Redesigning a minibinder against the urease accessory protein UreE

The surface our binder covers on UreE, a urease accessory protein from Rhodospirillales, combines two stretches of chain. One, near the N-terminus, runs from a strand through a loop into a short helical turn. The other is a pair of strands joined by a loop. Everything we say about structures and binding is inferred by computation, not observed in an experiment.

Here is the target: MTRAVALHPAGTWPRSTEAGTVTLAAADRHRRRVMLTGDDGAPFLLDLPRAQQMKDGDGLELDIGGFIRVVAAPEEVIDISCRTEAELARISWHIGNRHVPVQILPNRVLRVGMDHVLMTLLDGQGVQAWRRRAPFQPEPGAYDPHGLIDAPAPVVRRA

And here is the starting binder, 65 residues long: MEKLKFYRKMLGGLRPELTAAEVKERYARGLERYPNLSEEQRAGSRFLYERFLARMERREREAAQ

The binder meets this surface with its first and third helices and one loop. Each step mutates the incumbent, meaning the best design so far, and is judged against it.

1. Bottom line on p.Tyr7Asp with p.Leu14Ile: poorer predicted binding. Tyr7, in the binder's first helix, hydrogen-bonds to target Ser16 and lies against it and Thr17, while Leu14, in a binder loop, grazes target Ile64. Neither replacement keeps a steady contact, and the pose shifts. Aspartate may be too short to stand in for the ring.

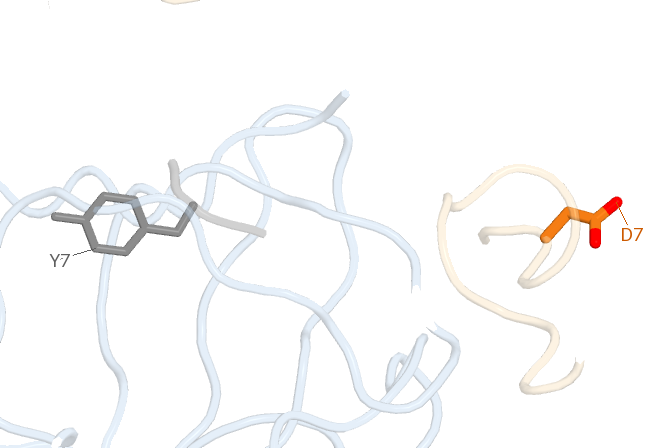
The p.Tyr7Asp site, with the old binder laid onto the new pose, the old side chain gray and the new orange; target residues, blue in these close-ups, are too distant to appear. Here and below, any dashes link polar atoms that lie close in one sampled model; the discussion ignores those that don't recur across predictions.

2. For the p.Arg8Tyr, p.Gly44Pro and p.Leu48Tyr variant, predicted binding strength shrinks sharply. In the incumbent, Arg8 hydrogen-bonds to the backbone of target Gly65, Leu48 rests on that glycine, and Gly44 brushes target Ser16 and Thr17. The variant finds no reliable placement. Proline could disrupt the third helix, or the tyrosines could crowd the interface.

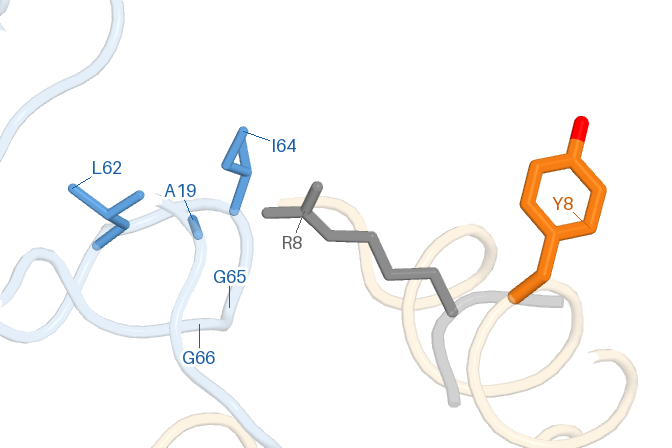
The p.Arg8Tyr mutation, overlaid on the earlier pose near target Ile64, Gly65 and Gly66.

3. With p.Pro16Lys, p.Phe52Ile and p.Arg55Met, predicted binding weakens greatly. The binder's Pro16 and Phe52 both cover target Ile64. Its Arg55 forms a salt bridge with target Glu61 and hydrogen-bonds to the backbone of Leu62 and Asp63, a network methionine cannot reproduce. No dependable pose emerges, and we cannot apportion the blame.

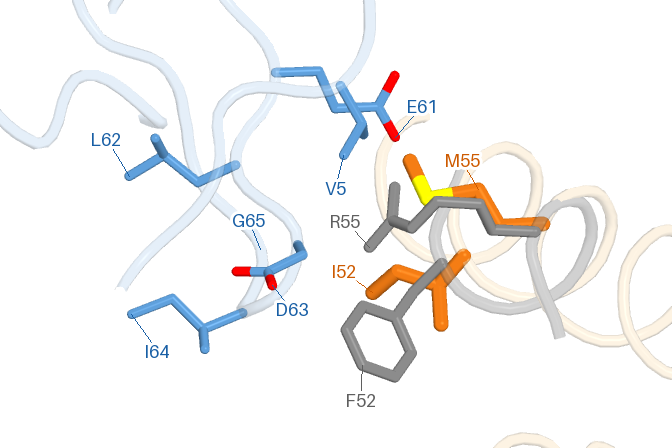
The p.Arg55Met and p.Phe52Ile mutations, overlaid on the earlier pose beside target Glu61 through Gly65.

4. Bottom line on p.Leu14Met with p.Phe47Val: much poorer predicted binding. Binder Leu14 is peripheral, but Phe47, in the third helix, nestles against target Trp13, Pro14 and Phe67. The variant cannot be placed with confidence, plausibly because valine is too small to cover those three rings.

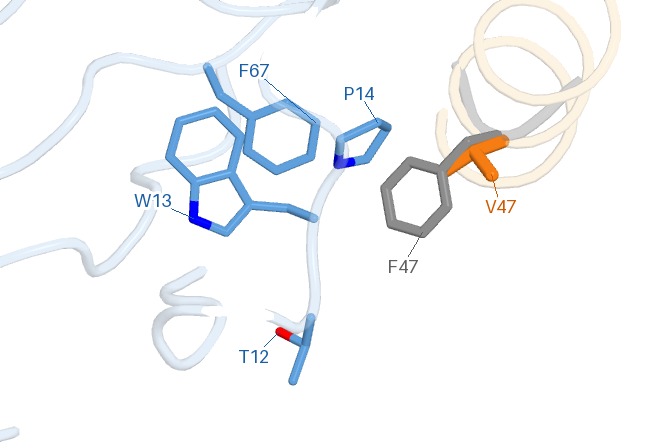
The p.Phe47Val mutation, overlaid on the earlier pose by target Trp13, Pro14 and Phe67.

5. For the p.Phe47Arg variant, modelled binding strength drops steeply. Here Phe47 changes alone, and that is enough to leave the pose uncertain. Arginine has length, but it brings charge to a hydrophobic patch that seems to favor an aromatic ring.

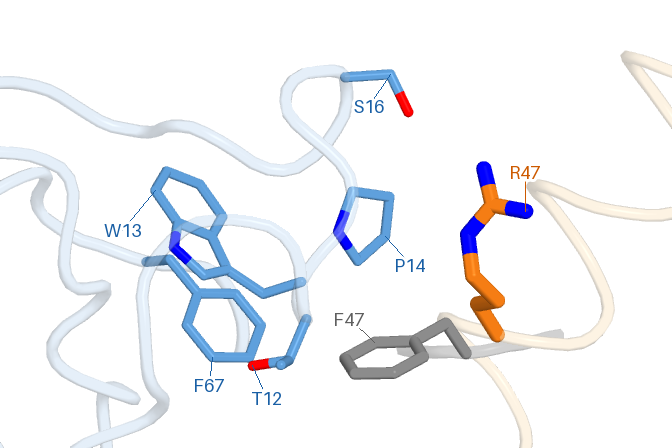
The p.Phe47Arg mutation, overlaid on the earlier pose by target Trp13, Pro14 and Phe67.

6. With p.Tyr7Phe and p.Phe47Leu, expected binding weakens severely. These look conservative, yet no trustworthy pose results. Binder position 7 loses its hydroxyl, the likely partner of target Ser16, and position 47 loses its flat aromatic face. Either loss could matter.

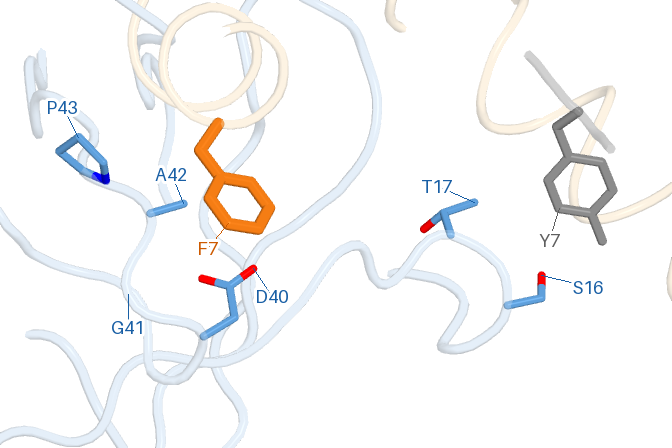
The p.Tyr7Phe mutation, overlaid on the earlier pose near target Ser16 and Thr17.

7. Bottom line on p.Ala43Glu with p.Arg55Phe: far poorer predicted binding. Binder Ala43 has no lasting contact to lose, whereas phenylalanine at 55 can offer neither charge to target Glu61 nor hydrogen bonds to the nearby backbone. That is the likelier reason the variant has no convincing placement.

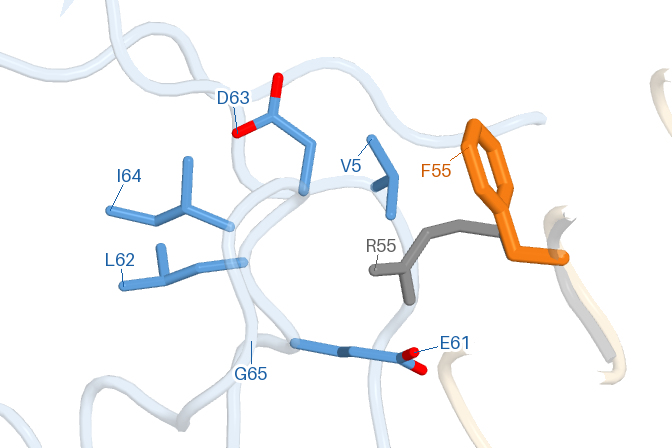
The p.Arg55Phe mutation, overlaid on the earlier pose beside target Glu61, Leu62 and Asp63.

8. For the p.Gly44Leu and p.Phe47Thr variant, computed binding strength falls a long way. Leucine adds bulk where the binder skims target Ser16 and Thr17, and threonine puts a small polar group in place of the ring facing target Trp13. Both could contribute to the unresolved pose.

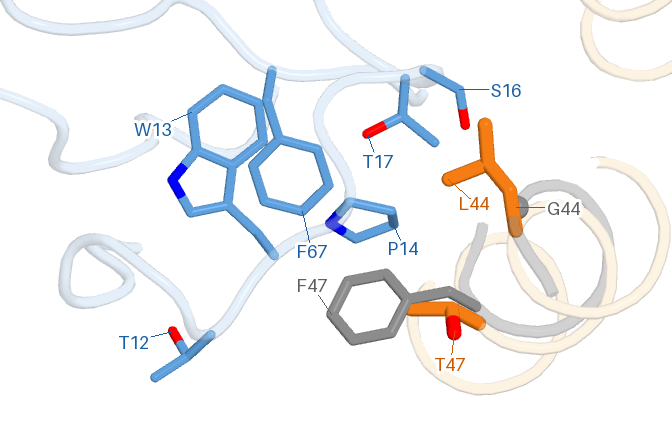
The p.Phe47Thr and p.Gly44Leu mutations, overlaid on the earlier pose near target Trp13, Pro14, Ser16, Thr17 and Phe67.

9. With p.Arg15Asn and p.Ala43Glu, predicted binding improves, and we have a new incumbent. Neither binder position, one in a loop and one in the third helix, touches the target steadily before or after. Binder Leu4 even loses its backbone hydrogen bond to target Ser16, so the contacts do not explain the gain. That Glu43 is tolerated here does strengthen our suspicion of Phe55 in step 7.

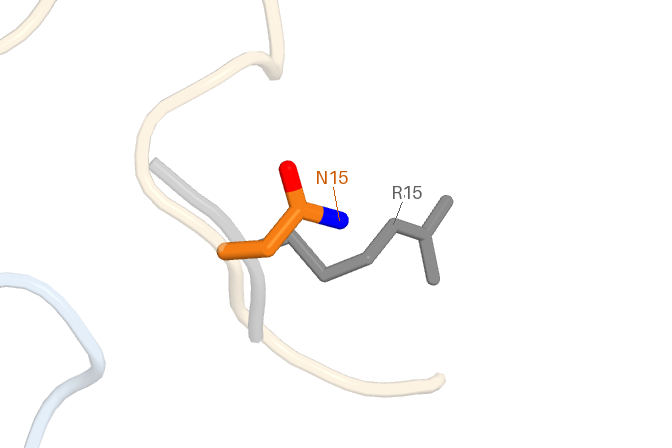
The p.Arg15Asn mutation, with no target residue near enough to draw.

10. Bottom line on p.Gly44Asp with p.Phe47Val: much poorer modelled binding. Again the binder has no secure placement. It gives up the ring against the target's hydrophobic patch, and puts a charge where glycine just reaches target Ser16 and Thr17. We cannot separate the two effects.

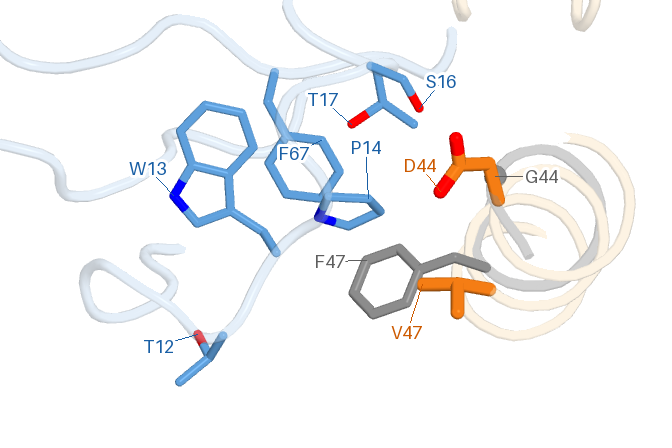
The p.Phe47Val and p.Gly44Asp mutations, overlaid on the earlier pose near target Trp13, Pro14, Ser16, Thr17 and Phe67.

11. For the p.Phe52Leu variant, predicted binding strength shrinks dramatically. Binder Phe52 leans on target Ile64, and this single swap leaves the pose in doubt. Leucine is also hydrophobic, so the ring's size and shape probably matter, whether against the target or within the binder's own fold.

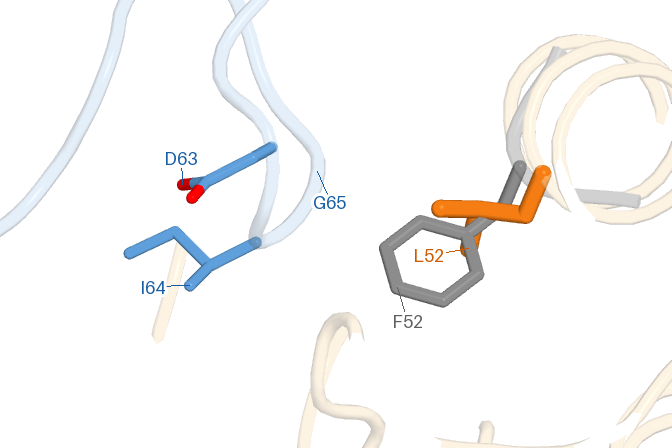
The p.Phe52Leu mutation beside target Asp63, Ile64 and Gly65.

12. With p.Gly44Ala and p.Leu48Ile, expected binding weakens greatly. This time we have a pose to read. Binder Ala44 grazes target Pro14 as well as Ser16 and Thr17. Leu48 lies on target Thr17 and Gly65 in the incumbent, but Ile48 keeps only Thr17. Meanwhile, binder Phe47 trades target Trp13 for His8. The added methyl or the altered branching may be nudging the third helix out of place.

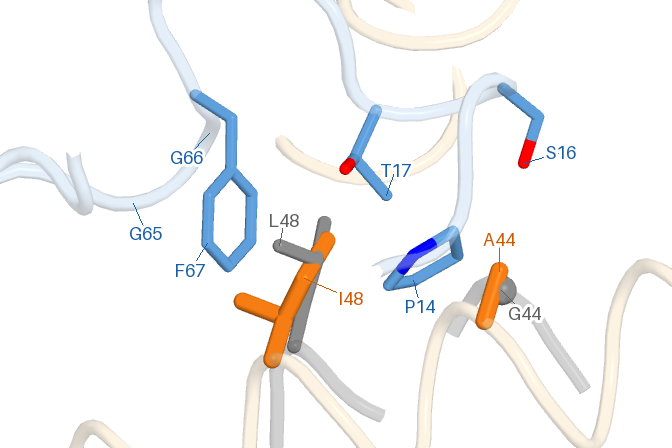
The p.Leu48Ile and p.Gly44Ala mutations near target Pro14, Ser16, Thr17 and Gly65.

13. Bottom line on p.Arg8Asn, p.Leu14Pro and p.Pro16Ala: far poorer computed binding. All three binder positions border the target's Asp63 to Gly65 stretch, and the variant has no credible pose. Asparagine may not reach the backbone that arginine does, and moving a proline could reshape the binder's loop.

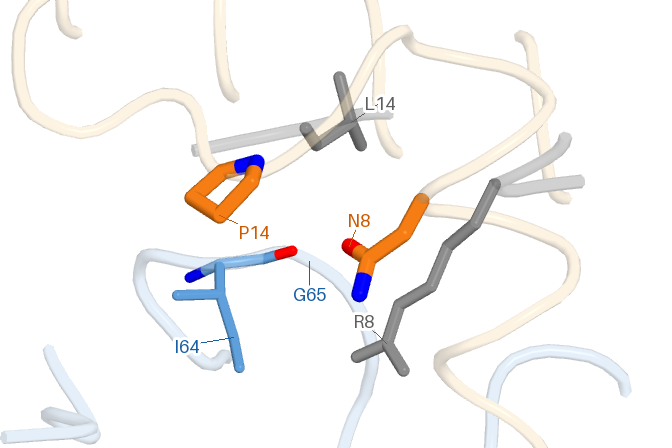
The p.Arg8Asn and p.Leu14Pro mutations near target Ile64 and Gly65.

14. For the p.Arg8Val and p.Leu48His variant, predicted binding strength declines steeply. Both original side chains engage target Gly65. Valine is short and less suited to a helix, while histidine puts a polar ring where leucine provides nonpolar packing. With the placement uncertain, both explanations remain open.

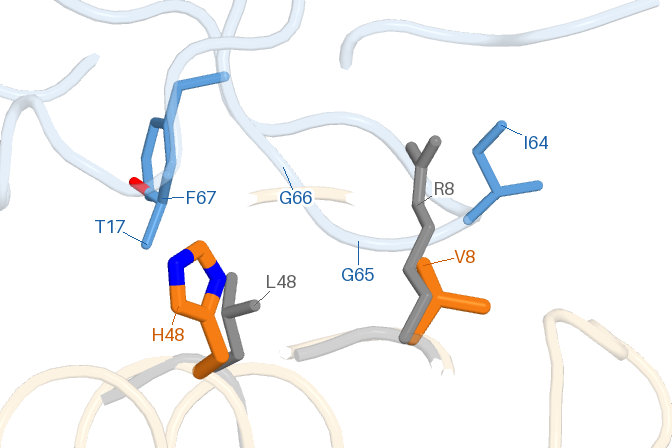
The p.Leu48His and p.Arg8Val mutations, overlaid on the earlier pose near target Thr17, Gly65 and Phe67.

15. With p.Arg8Met, predicted binding improves, and this variant becomes the incumbent. The hydrogen bond to target Gly65 gives way to packing against that residue, and binder Glu43 gains contact with target Pro14. So the hydrogen bond is dispensable. A long, flexible, uncharged chain may settle well over the glycine, unlike the tyrosine, asparagine and valine tried earlier, although those never came alone.

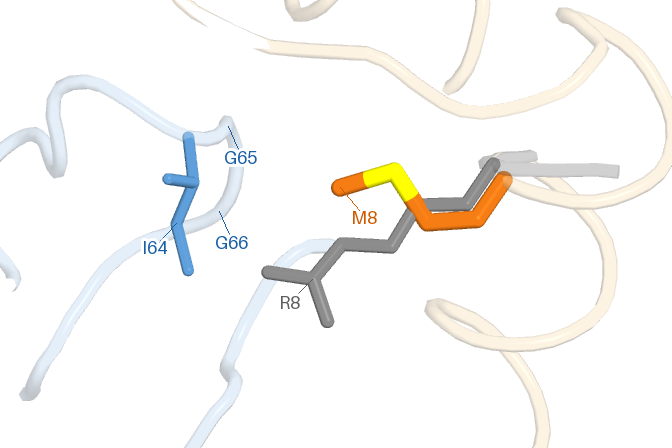
The p.Arg8Met mutation beside target Ile64, Gly65 and Gly66.

16. Bottom line on p.Leu4Met: predicted binding essentially unaffected. In the binder's first helix, methionine touches the same target residues as leucine, namely Thr17, Ala19 and Gly66. Either hydrophobic chain seems to serve, and the incumbent keeps Leu4.

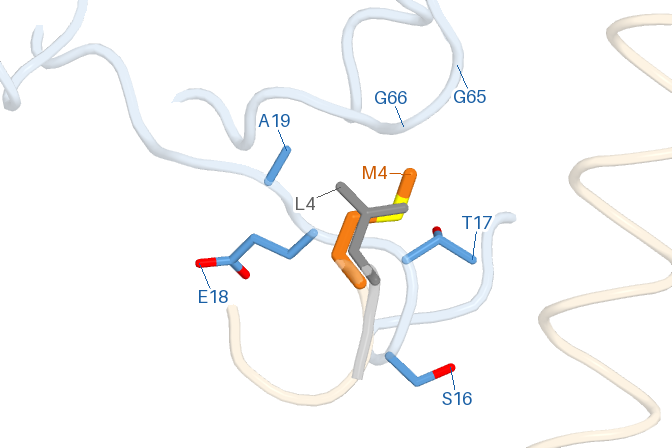
The p.Leu4Met mutation near target Thr17, Ala19 and Gly66.

17. For the p.Tyr7His, p.Ala54Glu and p.Met56Leu variant, predicted binding strength grows, and all three are kept. Binder His7 preserves tyrosine's hydrogen bond to target Ser16 and its packing against Ser16 and Thr17, fitting the idea that a polar ring suits this spot. Binder positions 54 and 56 make no steady target contact before or after, while Leu48 newly reaches target Phe67. No single mutation can claim the gain.

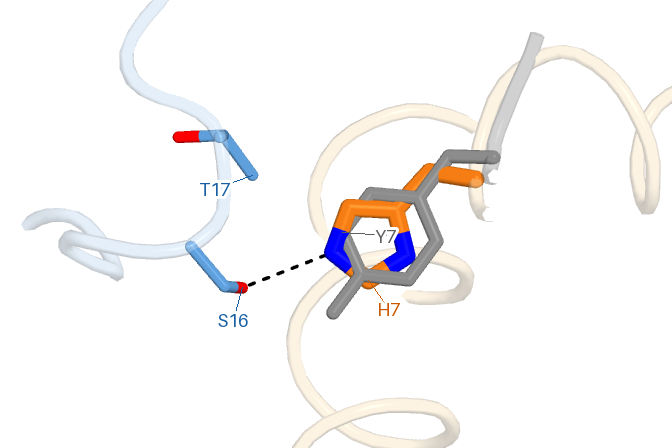
The p.Tyr7His mutation beside target Ser16 and Thr17.

That last variant is our best overall, with a confidently modelled interface and far better predicted binding than the start. It carries p.Tyr7His, p.Arg8Met, p.Arg15Asn, p.Ala43Glu, p.Ala54Glu and p.Met56Leu.

Here is its sequence: MEKLKFHMKMLGGLNPELTAAEVKERYARGLERYPNLSEEQREGSRFLYERFLERLERREREAAQ

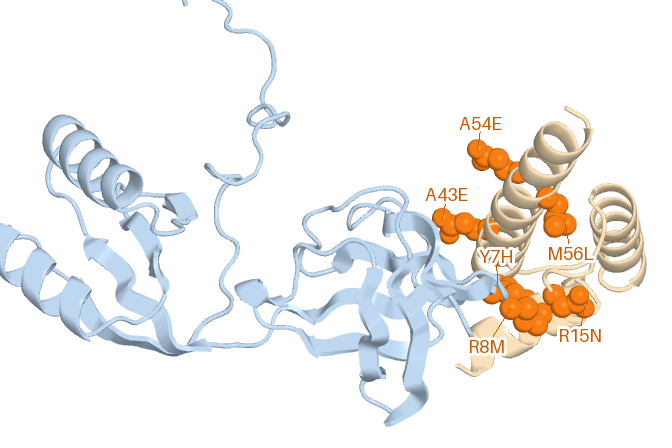
The final complex, with the target pale blue, the binder pale orange and the side chains that differ from the start as orange spheres.

So what does this target want? In the binder's third helix, the predictions favor phenylalanine at 47 against target Trp13, Pro14 and Phe67, and another at 52 over target Ile64 and Gly65. Single mutations support both. On evidence from combined mutations, they also favor Arg55 for target Glu61 and the adjoining backbone, Leu48 against target Thr17 and Phe67, a tiny Gly44, and the binder's loop Pro16 against target Asp63 and Ile64.

In the first helix, they favor leucine or methionine at 4, a hydrogen-bonding ring at 7 for target Ser16, and methionine at 8 over target Gly65. They argue against shrinking or charging the two phenylalanines, adding bulk at 44, or stripping Arg55 of its polar end.